# Fitting an antibody to a phage tail protein

How can one antibody suit a surface that is greasy, basic and acidic by turns? This site on a phage tail protein sets helical leucines among arginines, beside a loop bearing carboxylates. A binder must cover the hydrocarbon without stranding the charges. All structures and binding effects here are computed rather than measured, and may be mistaken.

Target sequence: MTIFFSPTTGAFYDDAFWEAPLPDDAVEISAEDHAALLEAASTGKVIQAGPDGAPVAVDAPTPPIVTLAALARRRRDLEVDRLRWLIERHRDEIALGLTTTLTPEDFTLVLQHLQALRDVPEQPGFPEQIDWPELPPELLPAAA

Starting antibody Fv: VH: EVQLLESGGDLIQPGGSLRLSCAASGVTISSYDMSWVRQAPGKGLEWVSIIRRRGSTSYADSVKGRFTISRDNSKNTLYLQMHSLRAEDTAVYYCARDNNLLGMDVWGKGTTVTVSS VL: DIVMTQSPSFLSASVGDRVTITCRASQGIDVFLAWYQQKPGKAPKLLIQAAEFLHSGVPSRFSGSGSGTEFTLTISSLQPEDFATYYCQQDFIYPWTFGQGTKVEIK

Predicted starting complex, target first:
Amino acid sequence: MTIFFSPTTGAFYDDAFWEAPLPDDAVEISAEDHAALLEAASTGKVIQAGPDGAPVAVDAPTPPIVTLAALARRRRDLEVDRLRWLIERHRDEIALGLTTTLTPEDFTLVLQHLQALRDVPEQPGFPEQIDWPELPPELLPAAA
Amino acid sequence: EVQLLESGGDLIQPGGSLRLSCAASGVTISSYDMSWVRQAPGKGLEWVSIIRRRGSTSYADSVKGRFTISRDNSKNTLYLQMHSLRAEDTAVYYCARDNNLLGMDVWGKGTTVTVSS
Amino acid sequence: DIVMTQSPSFLSASVGDRVTITCRASQGIDVFLAWYQQKPGKAPKLLIQAAEFLHSGVPSRFSGSGSGTEFTLTISSLQPEDFATYYCQQDFIYPWTFGQGTKVEIK
């Protein structure tokens, strides 16, 4: 049983199991190295091609803390945009003298929710641990 | 090493009640959002409920009013109290750590609930 | 509720094949999508976070892409241990919802 690694596919090939032609860049690795790499993968590392084309186990990429903050601000902005029209409708209804769809109490809850969303980046755990504000489901807009 | 272990699954008749437990080690569950996810035999995954860090909860429509998620921080244990069980509640129930923007990264091994006459 | 639809539902492939699974959301979810792998009798395992970021311990042959309503999971060269069911899941709006799953089997 001979084990190969292809840098371009990032995969191991066993010539006793594999029926198709091996990739042109496949390199032979020892059974000991293959077992060590699989053990490293089981602990959270990723296998990739090293500089020589031989497989190496490296730490998996995680989003950097800057990326987490950007994702959180992106979510916050999307949630604010979903609710902007509720504010616009309420104000239009008042201006036209109509019975408002939201009660004054529920409109206050919407405004408090939007302010809590704007304040998300100021939370002590931001961006790793975020307490997302919640609005009662009956006040959420229907999906478009 | 973070581990979640569910227990309390059983065979029960329709209309019955059951409480599932999820014991956590290597993590303080009150520092994270925690979810229950279920999978009926041969079917896909269905999210059931979440309890957030600050204690607020949300439920799937299929279980609202019948299931209650809770936790006991002193025991580092998550619970799912189920009432008025129906045949369609038959599933493997998983607890999972919910990282919000980053998905559910730690799962228990599951506990099986069977609701049948 | 946001409906997540995977394509295909079933896929037969050989070791070494490039596999692509798609996931469509019924409304925009931006990048707030995760991918999971599940083997029979086991809990799901997180593969991809926020559409494109590999979770710790996931091999580099897995990749994710997409935003809005269209997402893909790609396995560049399928390995014997990759025969499993794959689920996408949105984490943008409660309730969290999963796709129906894509079962990848050996040809």
């Amino acid at each position: 049983m001979t084990i190969f690694f292809s840098p371009t596919t990032g995969a191991f090939y066993d010539d006793a199991f594999w029926e198709a032609p091996l990739p042109d860049d496949a390199v032979e690795i020892s059974a000991e190295d293959h077992a060590a790499l699989l053990e490293a993968a089981s602990t959270g590392k990723v296998i990739q091609a090293g500089p020589d084309g031989a497989p190496v186990a490296v730490d998996a990429p995680t989003p950097p803390i800057v990326t987490l903050a950007a994702l959180a601000r992106r979510r916050r902005d999307l949630e604010v945009d979903r609710l902007r029209w509720l504010i616009e409708r309420h104000r239009d209804e008042i201006a036209l003298g109509l019975t408002t769809t939201l009660t004054p109490e529920d409109f206050t809850l919407v405004l408090q929710h939007l302010q809590a969303l704007r304040d998300v980046p100021e939370q002590p755990g931001f961006p790793e641990q975020i307490d997302w504000p919640e609005l009662p489901p009956e006040l959420l807009p229907a999906a478009a | 090493e973070v581990q979640l272990l569910e227990s309390g699954g059983d065979l029960i008749q329709p209309g019955g009640s059951l409480r599932l437990s999820c014991a956590a080690s290597g993590v303080t569950i009150s520092s994270y959002d925690m979810s229950w996810v279920r999978q009926a035999p041969g079917k896909g995954l269905e999210w059931v409920s979440i309890i957030r860090r600050r204690g607020s909860t949300s439920y799937a429509d299929s279980v609202k009013g019948r299931f209650t998620i809770s936790r006991d921080n002193s025991k580092n244990t998550l619970y799912l109290q189920m009432h008025s069980l129906r045949a369609e509640d038959t599933a493997v129930y998983y607890c999972a750590r919910d990282n919000n923007l980053l998905g559910m990264d730690v799962w228990g091994k599951g506990t099986t609930v069977t609701v049948s006459s | 509720d946001i409906v997540m639809t995977q394509s295909p539902s079933f896929l037969s492939a050989s070791v070494g094949d490039r596999v692509t699974i798609t996931c469509r959301a019924s409304q925009g979810i931006d990048v707030f999508l995760a991918w999971y792998q599940q083997k029979p009798g086991k809990a799901p395992k997180l593969l991809i976070q926020a559409a494109e970021f590999l979770h710790s311990g996931v091999p580099s042959r897995f990749s994710g892409s997409g935003s809005g309503t269209e997402f893909t999971l790609t396995i560049s060269s399928l390995q014997p241990e990759d025969f499993a069911t794959y689920y996408c899941q949105q984490d943008f709006i409660y309730p969290w919802t999963f796709g129906q799953g894509t079962k990848v089997e050996i040809k």

HC and LC denote the antibody's heavy and light chains, each numbered sequentially. Every variant is made from, and compared with, the baseline: the best design so far.

## 1. LC Leu54→Gln/Ser56→Leu

In CDR-L2, Leu54 has no steady target contact, and Ser56 grazes target Gly44 and Ala60. Where does this variant stand against the baseline?

Prediction: Behind it. LC Leu56 rests against target Ala60 and LC Gln54 makes no lasting contact, while HC Arg53 loses its packing on target Gln129. The added contact apparently fails to repay the costs.

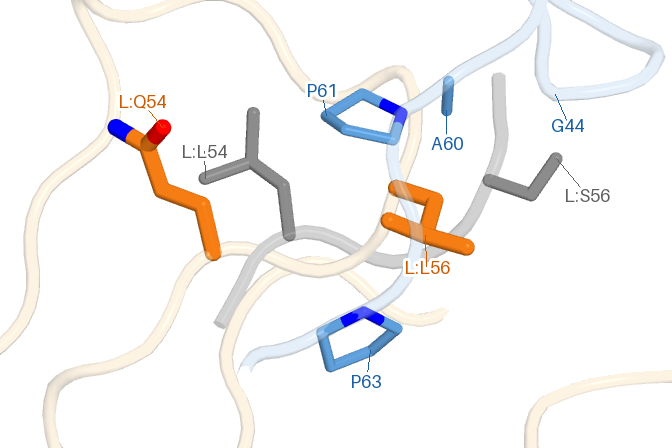
LC Leu54→Gln/Ser56→Leu near target Gly44, Ala60, Pro61 and Pro63, with old side chains gray, new ones orange and target residues blue. Dashes in these pictures mark polar contacts in a single prediction; a bond that most other predictions lack is treated as absent in the text.

## 2. HC Arg53→Tyr

This CDR-H2 arginine lies against target Gln129 and forms a salt bridge with target Asp131. Is binding tighter, looser or the same with tyrosine?

Prediction: Looser. The variant cannot be placed reliably, but a neutral ring cannot keep the salt bridge, which probably matters.

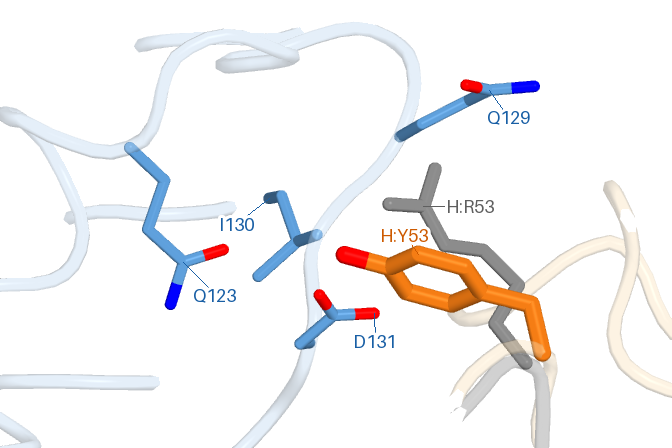
HC Arg53→Tyr laid onto the baseline pose, with target Gln123, Gln129, Ile130 and Asp131.

## 3. HC Arg53→Glu/Arg54→Val and LC Phe32→Leu

Both CDR-H2 arginines meet target Asp131, while Phe32 in CDR-L1 covers target Leu71, Arg75 and Leu78. What is the impact on binding?

Prediction: Strongly negative, most likely. The pose is uncertain. Glutamate may repel target Asp131 and leucine may cover less helix, but their effects cannot be separated.

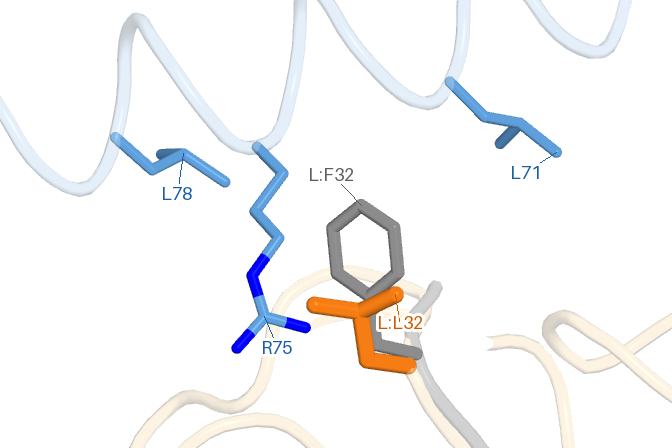
LC Phe32→Leu laid onto the baseline pose, with target Leu71, Arg75 and Leu78.

## 4. HC Ser56→Glu/Leu102→Phe and LC Leu54→Ile

HC Ser56 in CDR-H2 hydrogen-bonds to target Glu134, HC Leu102 in CDR-H3 touches target Leu68, and LC Leu54 has no steady partner. Where does this combination rank?

Prediction: Behind the baseline. No dependable pose emerges. Two facing carboxylates could be responsible, as could crowding by the ring.

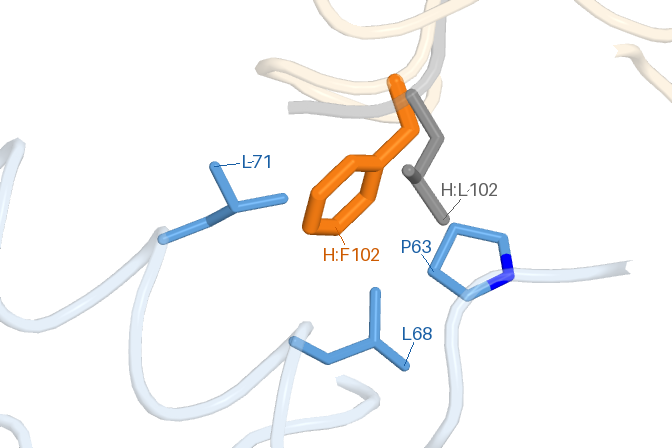
HC Leu102→Phe laid onto the baseline pose, with target Pro63, Leu68 and Leu71.

## 5. HC Arg54→Asn/Leu102→Val and LC Asp30→Met

HC Arg54 and Leu102 contact target Asp131 and Leu68, respectively. Asp30 in CDR-L1 pairs with target Arg74 and touches target Leu78. Tighter, looser or unchanged?

Prediction: Much looser. The geometry is unresolved, though removing two charges that complement the target is a plausible cause.

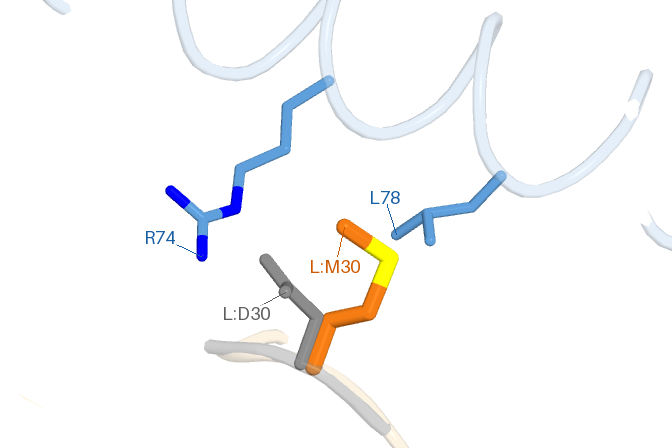
LC Asp30→Met laid onto the baseline pose, with target Arg74 and Leu78.

## 6. LC Asp91→Asn

Asp91 in CDR-L3 makes a backbone hydrogen bond to target Arg75. How does the neutral amide affect binding?

Prediction: Positively, most likely, and this becomes the baseline. The bond persists, the pose shifts, and HC Asn100 gains a backbone hydrogen bond to target Arg75 and packing against target Arg75 and Trp132. An amide may be easier to bury here than a carboxylate.

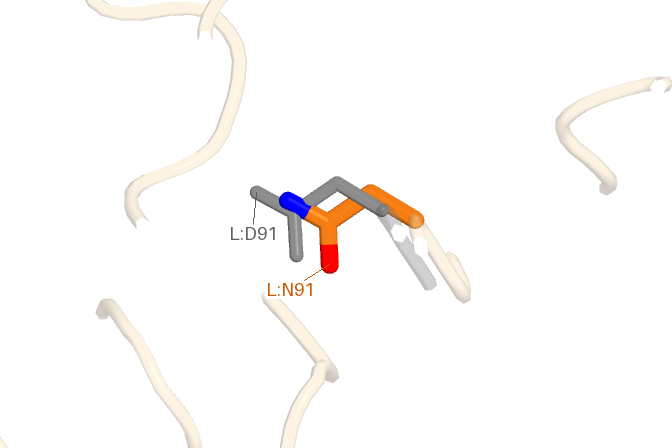
LC Asp91→Asn, with no target residue near enough to be drawn.

## 7. HC Ser58→Gln and LC Ile29→Val

Neither Ser58 in CDR-H2 nor Ile29 in CDR-L1 consistently touches the target. Where does this variant stand?

Prediction: Ahead, so both replacements are carried forward. The pose moves and HC Gln58 brushes target Pro137, while LC Val29 stays out of contact. These contacts hardly explain the gain.

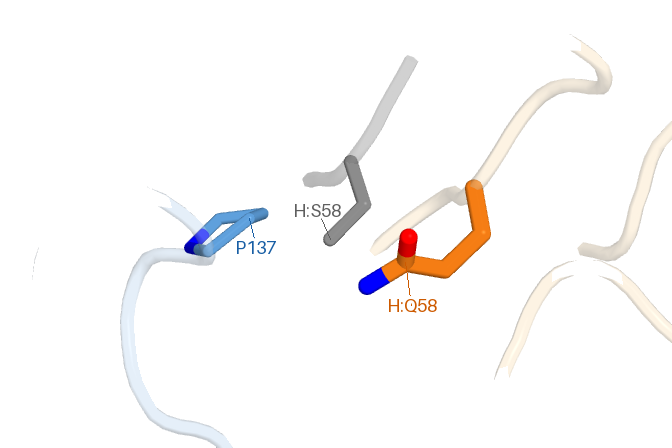
HC Ser58→Gln beside target Pro137.

## 8. LC Ala50→Thr/Phe53→His

In CDR-L2, Ala50 sits against target Leu71 and Phe53 against target Thr67. Does binding tighten, loosen or hold?

Prediction: It loosens greatly. LC Thr50 still meets target Leu71, but LC His53 has no steady partner, and HC Asn100 stops packing against target Arg75. The branched threonine may force the accompanying shift in pose, although neither replacement is tested alone.

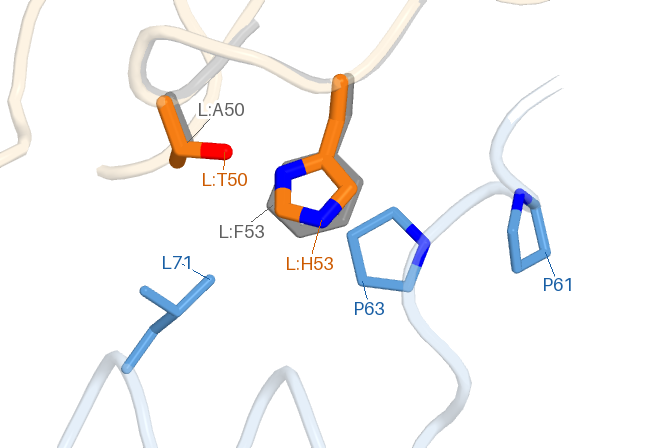
LC Ala50→Thr/Phe53→His near target Pro61, Pro63 and Leu71, with the old binder laid onto the new pose.

## 9. LC Trp96→Ile

Trp96 in CDR-L3 only skims target Arg75. What effect does isoleucine have?

Prediction: Negligible, most likely, and the baseline stays. The pose adjusts and the faint contact disappears, suggesting that this ring contributes little to the interface.

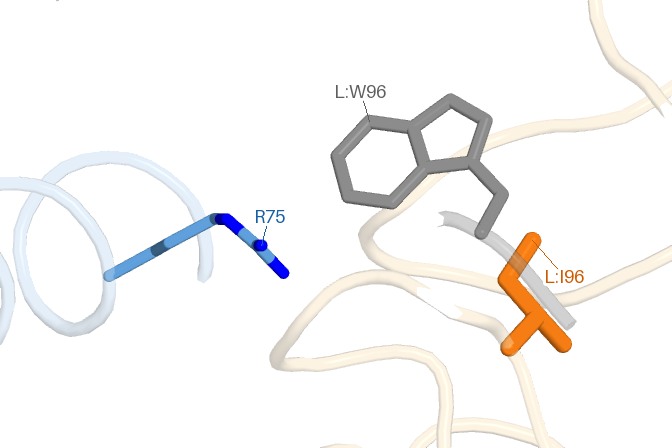
LC Trp96→Ile beside target Arg75.

## 10. HC Tyr32→Gly and LC Ala50→Asp/Phe53→Arg

Tyr32 in CDR-H1 grazes target Gln129, while LC Ala50 and Phe53 meet target Leu71 and Thr67. How does this variant compare with the baseline?

Prediction: Far behind, with no trustworthy pose. Aspartate beside a leucine may be costly to strip of water, and glycine may slacken CDR-H1.

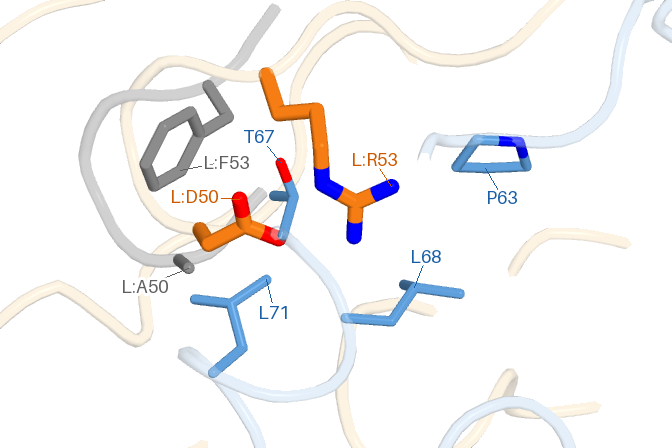
LC Ala50→Asp/Phe53→Arg with target Pro63, Thr67, Leu68 and Leu71.

## 11. LC Asp30→Thr

LC Asp30 lies against target Arg74 and Leu78, forming a salt bridge with the arginine. What is the verdict: tighter, looser or the same?

Prediction: Much looser. Threonine touches both residues in a shifted pose, but the bridge is gone, and LC Phe32 takes over from LC Val31 against target Arg74. This single replacement suggests that the charge is what counts.

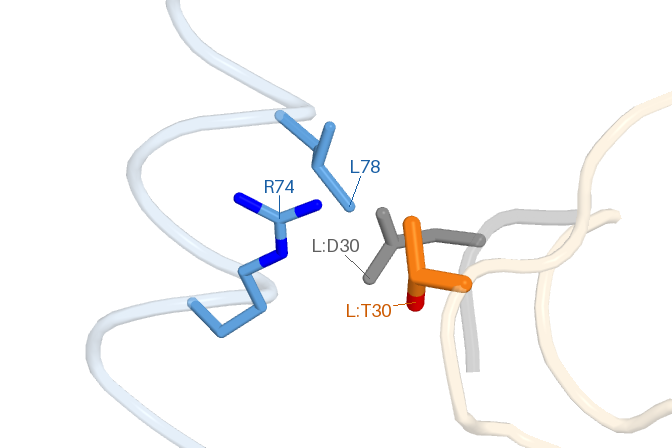
LC Asp30→Thr with target Arg74 and Leu78.

## 12. HC Leu101→Lys

Leu101 in CDR-H3 nestles against target Leu71, Ala72 and Arg75. What is lysine's impact?

Prediction: Negative, most likely. In an altered pose, lysine forms a salt bridge with target Glu79, touches target Trp132 and makes a backbone hydrogen bond to target Arg75, but brings like charge close to that arginine. HC Asn100 trades its bonds to target Arg75 and Trp132 for others. Repulsion and lost nonpolar packing probably outweigh the new bridge.

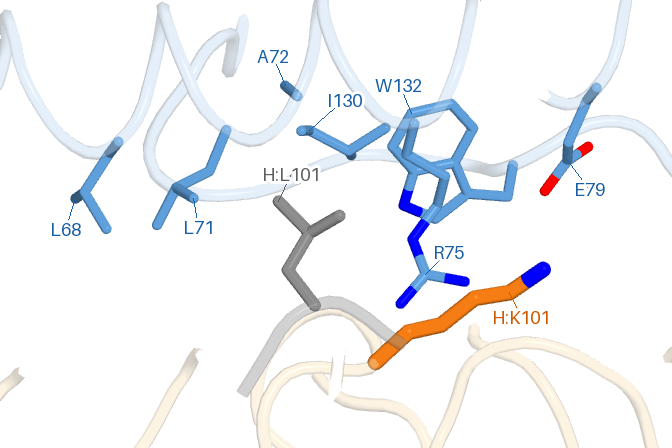
HC Leu101→Lys amid target Leu71, Ala72, Arg75, Glu79 and Trp132.

## 13. HC Gln58→Asp and LC Gln27→Phe/Phe92→Trp

HC Gln58 brushes target Pro137, and Gln27 in CDR-L1 has no steady contact. Phe92 in CDR-L3 touches target Leu78 and makes a backbone hydrogen bond to target Arg75. Where does this variant land?

Prediction: Ahead, and all three replacements join the baseline. LC Trp92 keeps those contacts and adds packing on target Arg75 and Glu79. LC Phe27 reaches target Ala143 and Ala144, while HC Asp58 has no stable partner. Broader aromatic coverage is a plausible reason, though no replacement can be singled out.

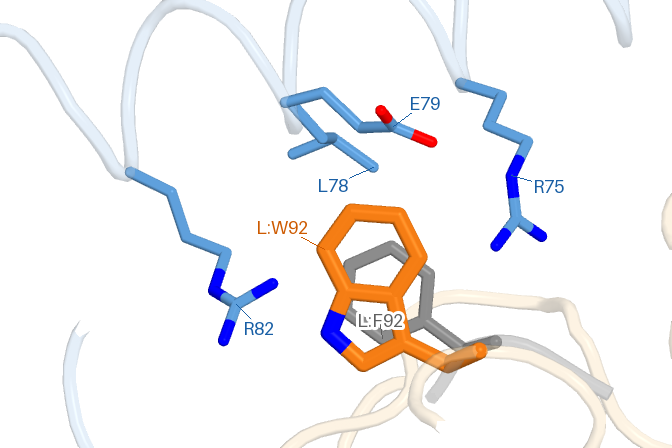
LC Phe92→Trp with target Arg75, Leu78, Glu79 and Arg82.

## 14. LC Ser56→Leu/Asn91→Glu

LC Ser56 skims target Gly44 and Ala60, and LC Asn91 has its backbone bond to target Arg75. Tighter, looser or the same?

Prediction: Looser. LC Glu91 keeps the bond, LC Leu56 grazes target Ala60 and Thr62, and the heavy chain even gains contacts. Restoring negative charge at LC position 91 may hurt, consistent with variant 6, but the leucine also appears in variant 1 and could share the blame.

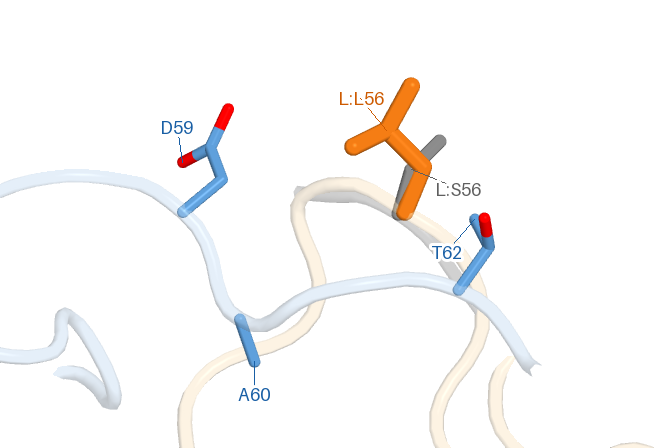
LC Ser56→Leu near target Asp59, Ala60 and Thr62, with the old binder laid onto the new pose.

## 15. LC Phe53→Gln/Ser56→Thr

LC Phe53 rests on target Thr67, and LC Ser56 just reaches target Gly44 and Ala60. How is binding affected?

Prediction: Negligibly, most likely, so the baseline stands. The pose shifts, LC Gln53 hydrogen-bonds to the backbone of target Val66, and LC Thr56 makes no steady contact. The new bond may offset the lost packing.

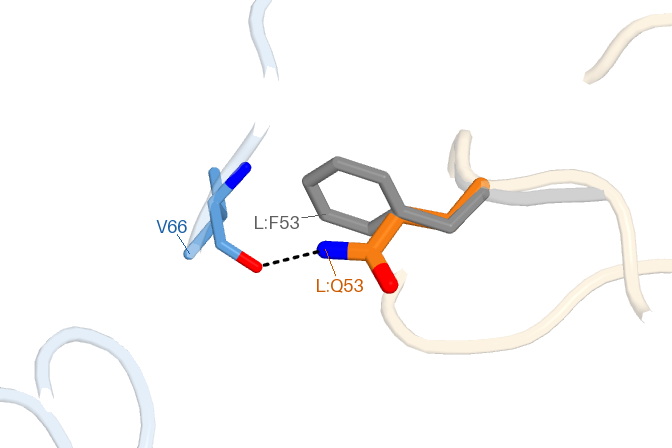
LC Phe53→Gln near target Val66, with the old binder laid onto the new pose.

## 16. LC Trp92→Leu

LC Trp92 spans target Arg75, Leu78 and Glu79. Where does leucine stand against it?

Prediction: Behind. LC Leu92 retains the backbone bond to target Arg75 but covers only target Leu78. LC Phe32 gains contact with target Arg74 and Leu78, apparently too little to make up for the broad indole.

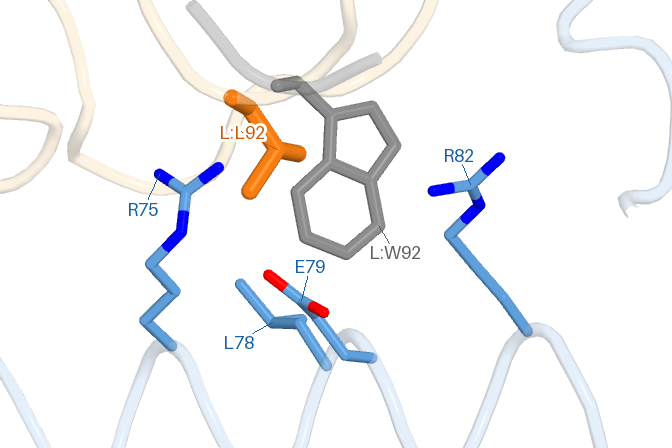
LC Trp92→Leu with target Arg75, Leu78, Glu79 and Arg82.

## What does this target want from a binder?

The best design is variant 13, predicted to bind far better than the start. It carries HC Ser58→Asp and LC Gln27→Phe/Ile29→Val/Asp91→Asn/Phe92→Trp, and its interface is modelled with confidence.

Final sequence: VH: EVQLLESGGDLIQPGGSLRLSCAASGVTISSYDMSWVRQAPGKGLEWVSIIRRRGSTDYADSVKGRFTISRDNSKNTLYLQMHSLRAEDTAVYYCARDNNLLGMDVWGKGTTVTVSS VL: DIVMTQSPSFLSASVGDRVTITCRASFGVDVFLAWYQQKPGKAPKLLIQAAEFLHSGVPSRFSGSGSGTEFTLTISSLQPEDFATYYCQQNWIYPWTFGQGTKVEIK

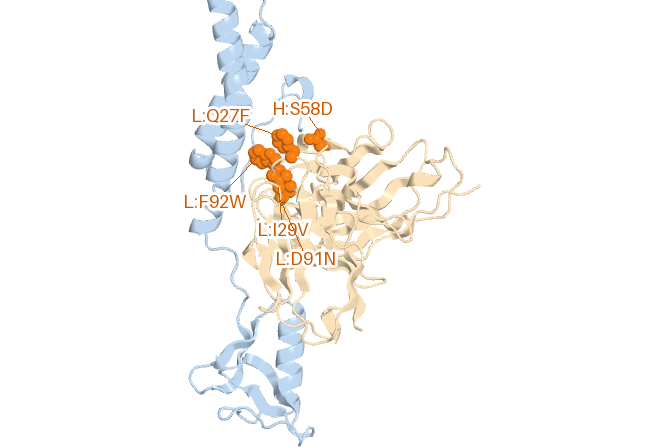
The whole final complex, with the target pale blue, the binder pale orange and side chains that differ from the start as orange spheres.

The predictions favor matched charges: aspartate at LC position 30 facing target Arg74, and arginines at HC positions 52 to 54 facing target Asp131 and Glu134, supported by a hydrogen bond from HC Ser56.

Around target Arg75, they favor neutral residues: HC Asn100 and LC Asn91 for hydrogen bonds, and HC Leu101, LC Phe32 and the broad LC Trp92 for packing. HC Leu102 and LC Phe27 extend the nonpolar coverage. Small LC Ala50 seems to suit target Leu71, although that evidence comes from combined replacements, while LC positions 53 and 96 can do without their rings.

They argue against removing the salt bridges, putting lysine at HC position 101, shrinking LC Trp92 to leucine, or placing an acid at LC position 91.